# Editing a minibinder against an EthD domain-containing protein

The starting design was a 73-residue, three-helix minibinder that rested its second and third helices and C-terminal tail against an EthD domain-containing protein from leotiomyceta.

Target sequence: MTFIAVAFETRQPSLSIADFTDYYDNVHVPIIKAATGSAFPQSHTRYYLKRKSSDPTHPDHALPLAFLGDAQDFDYDAIVFLTFASEAHFNEFQAKYGDPEVAAKIGASADKFILQTKLRVVGVQSPHTTTA

Starting binder: SENSPELKKLSEVAKEFSEEMDKILKDKGFKGIDFYKVFLRHYKFLKKKDPNLDIEKAKETIMEIIMKAMFSV

Co-folded model of the target and the binder:
Amino acid sequence: MTFIAVAFETRQPSLSIADFTDYYDNVHVPIIKAATGSAFPQSHTRYYLKRKSSDPTHPDHALPLAFLGDAQDFDYDAIVFLTFASEAHFNEFQAKYGDPEVAAKIGASADKFILQTKLRVVGVQSPHTTTA
Amino acid sequence: SENSPELKKLSEVAKEFSEEMDKILKDKGFKGIDFYKVFLRHYKFLKKKDPNLDIEKAKETIMEIIMKAMFSV
Repeated sequence: MTFIAVAFETRQPSLSIADFTDYYDNVHVPIIKAATGSAFPQSHTRYYLKRKSSDPTHPDHALPLAFLGDAQDFDYDAIVFLTFASEAHFNEFQAKYGDPEVAAKIGASADKFILQTKLRVVGVQSPHTTTA
Repeated sequence: SENSPELKKLSEVAKEFSEEMDKILKDKGFKGIDFYKVFLRHYKFLKKKDPNLDIEKAKETIMEIIMKAMFSV
């Protein structure tokens, strides 16, 4: 049975949303993939919050496009889905962080772009889906 | 030697570390990680870089490194 983890990531205050997205996509995820090898999840899917304004120069670009609730209820910048083939696969992935060189590399990378004190990770059930 | 006071202290600290990490992570879904072995690997790595490393300070440092990294996905 697949095992799914969901992470809520908040950018470092000094980063623009564009720089956060670019670093995550093009630097951080490749570092994790290289460091974890065959233990890397089946998929690492990032959903970046849409902004109230799509214009990067507009002040509302910093605000989430919240249809309901206050902007502070959505104080993360990405929702990330990690899909593993099994709980054992997830455990193998986490065990890679037990290697001190892996832990140091990933930790140093994370420090450049996320607020680790606000990071939240939760397990979810396999998806319950209704289609049209 | 296997019975040296230094090796006994190392084993005690590694055991304490493992128990503490298991308590921190048991409700967060992280299972199957042998934190005793993880501690020993990190300690060896840090000791190589700083031969004067104090074991209690090493425990604090390793905790910080792992907590910082384990949730960085």

Binder loop residues F30 and I33 lay against target Q94, while helix 2 covered target G98 to E101. Helix 3 touched target Y97, A103 and G107, and its K68 formed a salt bridge with target D111. The tail ended in V73, beside target L82 and F93.

All structures and binding changes were computed, and none was checked by experiment. Each step was compared with the baseline, the best design up to then. Residues belong to the binder unless marked as the target's.

## I to A at position 33, R to I at 41, I to L at 65

These edits were predicted to impair binding. I33 had touched target Q94 and A95, and R41 had paired with target D99. Losing that surface and charge may have mattered, but the variant could not be placed reliably.

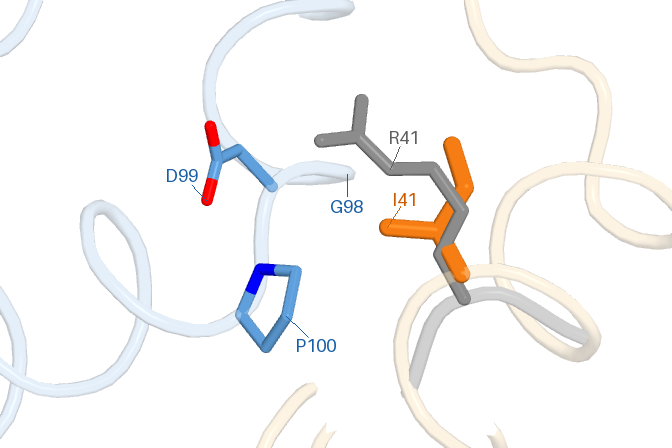
R to I at position 41 near target G98, D99 and P100, with the old side chain gray, the new orange and target residues blue. These views use one predicted model apiece and draw its polar contacts as dashes; the text goes by what most predictions agree on, which may be fewer bonds.

## F to V at position 30, A to S at 69, F to L at 71

Computed binding went down. F30 had rested on target Q94, A69 on target Y97 and A103, and F71 on target V121. With no dependable model of the new complex, the cause remained unclear.

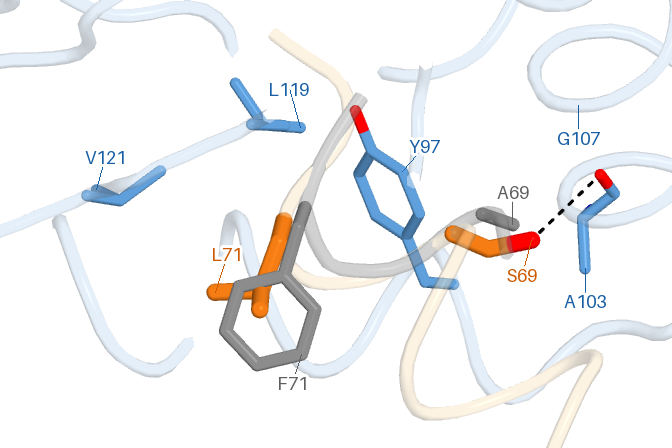
A to S at position 69 and F to L at 71, near target Y97, A103 and V121.

## A to K at position 69

This edit left predicted binding about the same. Lysine touched target G107 instead of Y97 and A103, and neighbouring K68 lost its salt bridge. A new contact between F45 and target A104 may have compensated.

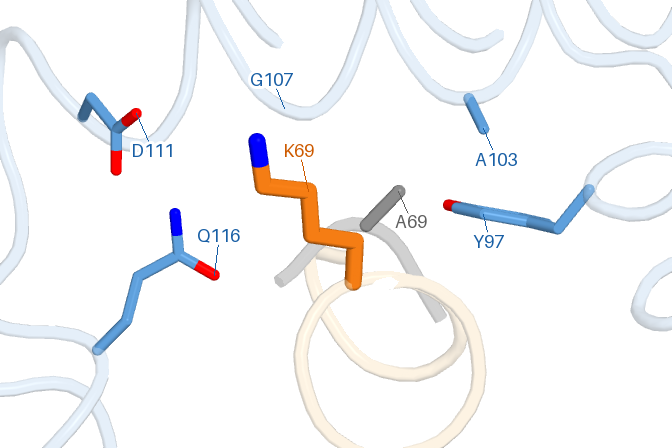
A to K at position 69, with target Y97, A103 and G107.

## V to F at position 73

The modelled interaction got stronger, and this variant became the baseline. Phenylalanine kept valine's contacts with target L82 and F93 and also reached target V121. Its backbone hydrogen-bonded to target Y24 as well as H44, although S72 lost its bond to target Y97. The larger ring probably filled this hydrophobic pocket more completely.

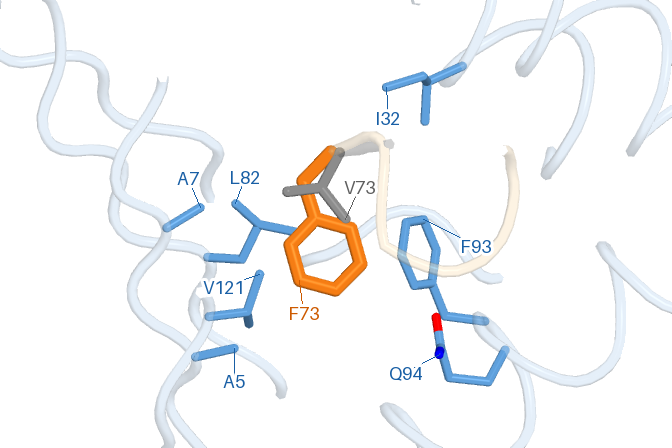
V to F at position 73, among target L82, F93 and V121.

## L to M at position 7, R to K at 41, K to F at 59

Computed binding held level. Positions 7 and 59 had no lasting target contact, and lysine at 41 lay against target P100 as arginine had.

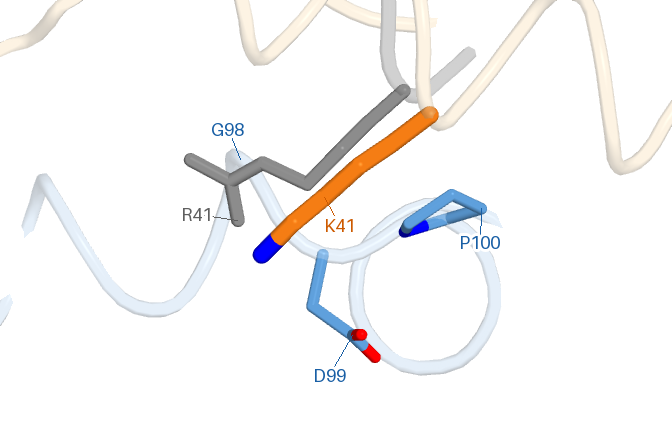
R to K at position 41, beside target D99 and P100.

## E to K at position 16, F to V at 30, R to K at 41, E to D at 56

By the model, this variant was more likely to bind, and all four edits were carried forward. V30 retained phenylalanine's contact with target F90 but not Q94, while I33 regained target A95. K41 stayed on target P100, and positions 16 and 56 remained outside the interface. These contacts did not explain the gain.

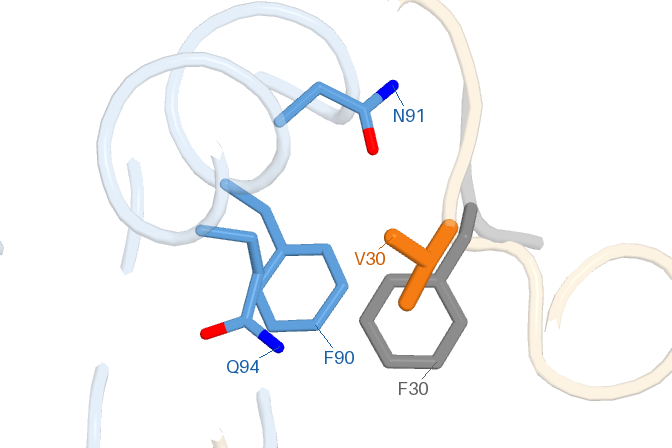
F to V at position 30, near target F90, N91 and Q94.

## I to P at position 55

Predicted binding was essentially unchanged. Neither residue engaged the target, though M70 lost its packing against target Q94. Proline often disrupts helices but seemed tolerated this early in helix 3.

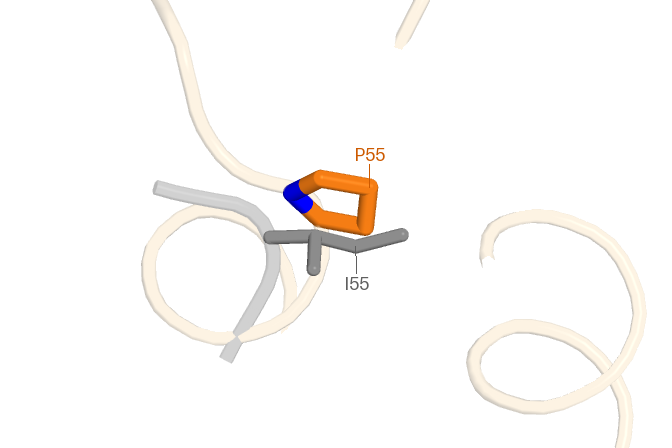
I to P at position 55, with no target residue close enough to draw.

## S to K at position 11

The edit made no appreciable difference to computed binding, consistent with a helix 1 site where neither side chain held a target contact.

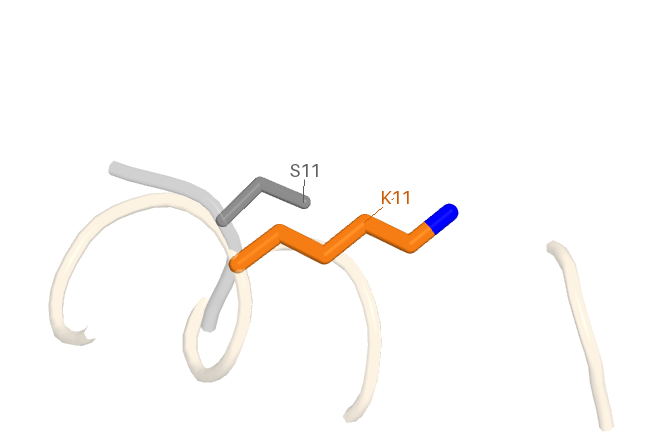
S to K at position 11, with no target residue nearby.

## F to H at position 45, A to W at 69, F to V at 73

The modelled interaction got weaker. Histidine at 45 kept target P100 but lost E101, while tryptophan at 69 added target G107. Valine at 73 gave up target V121. Because this reversed an edit favored on its own, it probably contributed to the decline.

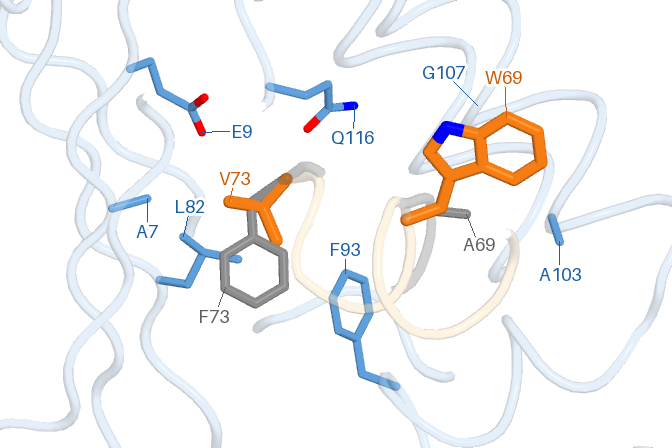
F to V at position 73 and A to W at 69, with target L82, F93 and A103.

## K to N at position 31, F to H at 45, M to D at 70

Computed binding fell sharply, and no reliable arrangement emerged. K31 had formed a salt bridge with target E87, F45 had covered target P100 and E101, and M70 had lain against target Q94. Removing an ion pair or bringing aspartate into a packed site could each have been costly.

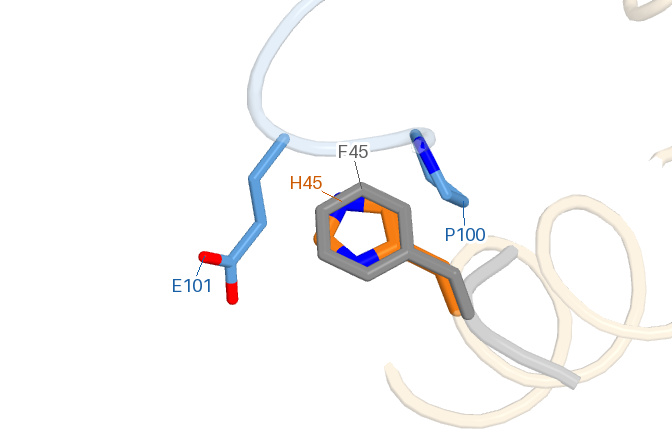
F to H at position 45, beside target P100 and E101.

## D to T at position 22, F to W at 35, S to A at 72

This set was predicted to improve binding and entered the baseline. Serine at 72 had hydrogen-bonded to target Q116, whereas alanine bonded through its backbone to target H28 and Y97. F73 added target Q94 and Y97, and K41 paired with target D99. Positions 22 and 35 made no consistent contact. The tail may have settled more closely, although no edit was tested alone.

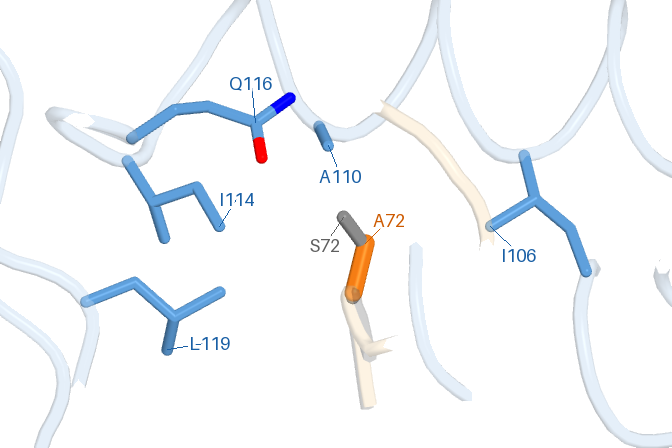
S to A at position 72, near target I106, A110 and Q116.

## I to V at position 65

The modelled interaction stayed much the same. Isoleucine had packed against target A103, which the shorter valine only grazed, suggesting that the extra methyl group mattered little.

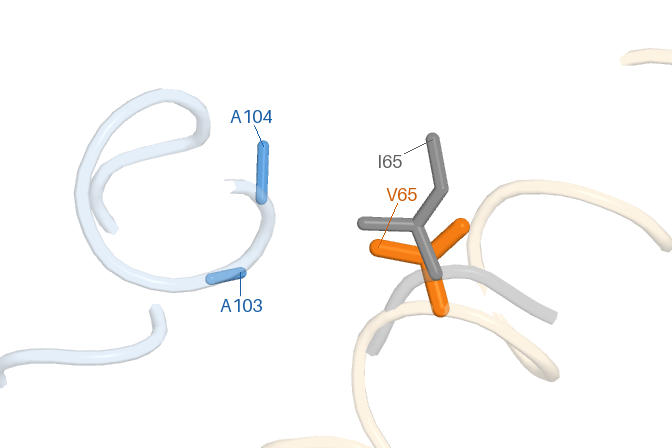
I to V at position 65, beside target A103 and A104.

## K to T at position 68, A to K at 69, F to L at 71

The variant was far less likely to bind, by the model, and its placement was uncertain. K68 had paired with target D111, A69 had touched target A103, and F71 had brushed target V121. Since lysine at 69 was tolerated earlier, the other edits or the combination seemed likelier causes.

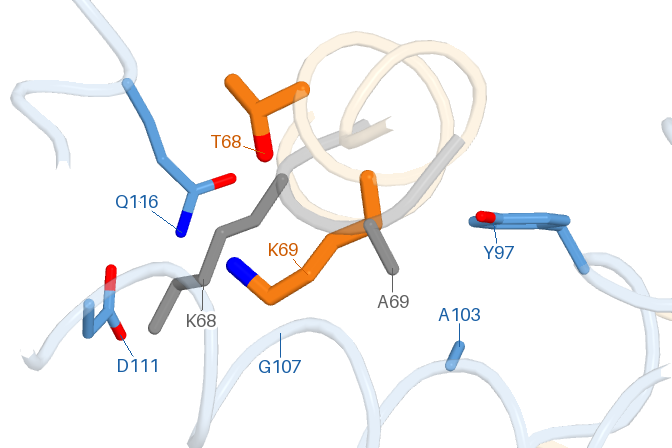
A to K at position 69 and K to T at 68, near target A103, G107 and D111.

## K to E at position 41

Reversing this charge hardly moved computed binding. Glutamate lost the salt bridge to target D99 but still touched target P100, so the ion pair appeared dispensable.

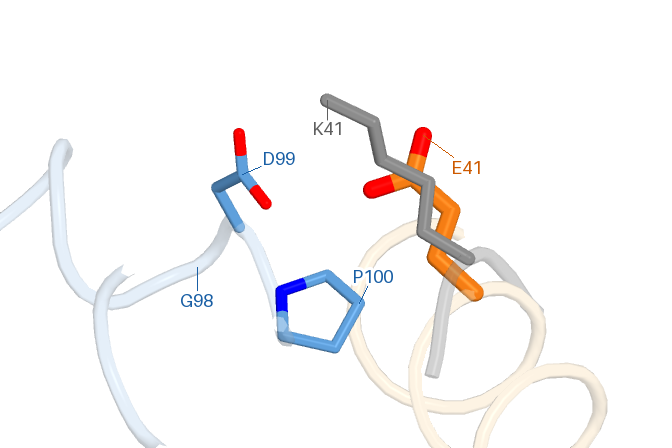
K to E at position 41, with target D99 and P100.

## F to S at position 45, M to T at 70, A to Y at 72, F to W at 73

Together these edits were predicted to impair binding severely. Serine at 45 lost most of the packing against target P100 and E101, and threonine at 70 met target Q94 only through a backbone bond. Y72 and W73 touched more of the target than their predecessors, but their bulk may have strained the tail's fit.

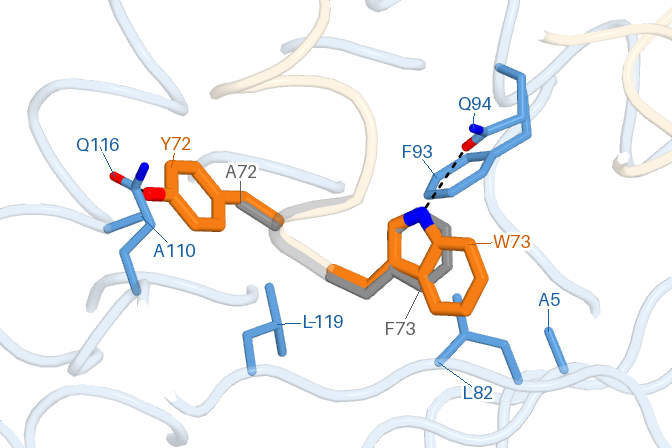
F to W at position 73 and A to Y at 72, among target L82, F93 and Q116.

## K to Y at position 41, H to R at 42, F to L at 45

The modelled interaction became much weaker. Positions 41 and 45 both lost their hold on the target surface around P100. Arginine at 42 paired with target D99 but lacked histidine's bond to target G98. Helix 2 may have been seated less well.

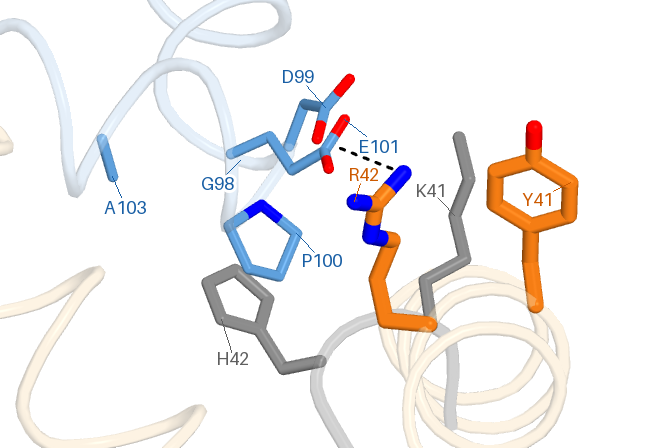
H to R at position 42 and K to Y at 41, near target G98, D99 and P100.

## H to K at position 42, K to N at 68, F to W at 71

Computed binding went up, and the three edits were kept. K42 exchanged histidine's bond to target G98 for a salt bridge with target E101. N68 replaced an ion pair with hydrogen bonds to target D111 and Q116, as suits an amide that can both donate and accept. W71 rested on target V121, which phenylalanine had only skimmed. Elsewhere, W35 reached target G98, and V38 and I62 met target P100 as K41 left it.

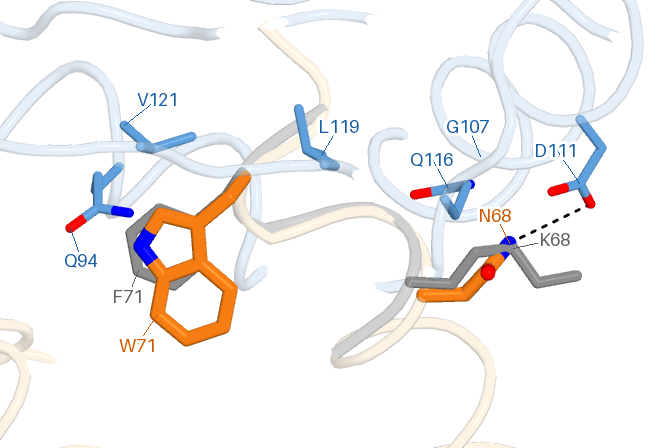
K to N at position 68 and F to W at 71, with target D111, Q116 and V121.

## K to H at position 42

Restoring histidine left predicted binding about level, so the baseline kept lysine. Histidine stayed on target P100 and traded the salt bridge for hydrogen bonds to the backbone of target Y97 and G98. The preceding gain therefore probably owed more to N68, W71 or both.

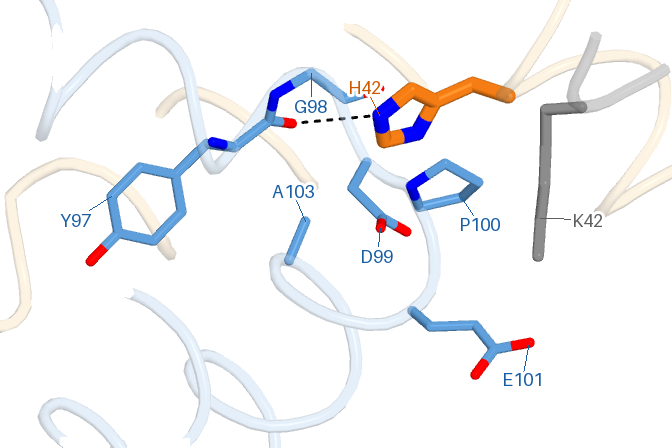
K to H at position 42, near target Y97, G98, P100 and E101.

## The final design and what the target favors

The best design came from the step that introduced K42, N68 and W71, and it also carried K16, T22, V30, W35, K41, D56, A72 and F73. Its interface was confidently modelled, and its computed binding was far above that of the start.

Final binder: SENSPELKKLSEVAKKFSEEMTKILKDKGVKGIDWYKVFLKKYKFLKKKDPNLDIDKAKETIMEIIMNAMWAF

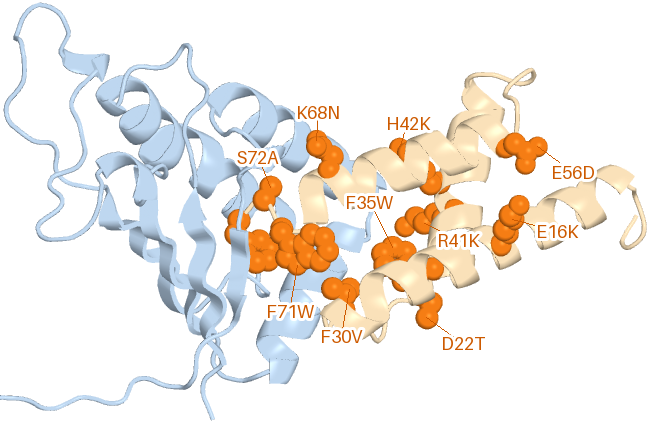
The final complex, with the target pale blue, the binder pale orange and side chains that differ from the start as orange spheres.

The predictions favored phenylalanine at 73, in the pocket formed by target L82, F93 and V121, the only gain traced to a single edit. They also favored combinations with a small residue at 72, tryptophan at 71 and a hydrogen-bonding side chain at 68 facing target D111 and Q116. Nonpolar V38, I62, I65, I66 and A69 covered the target helix around P100 and A103, while position 42 accepted lysine or histidine.

Individual salt bridges from 41 and 42 seemed to matter little. The predictions argued against replacing F45, making M70 polar, putting leucine at 71 or enlarging 72 and 73 together, although each of these was seen only alongside other edits.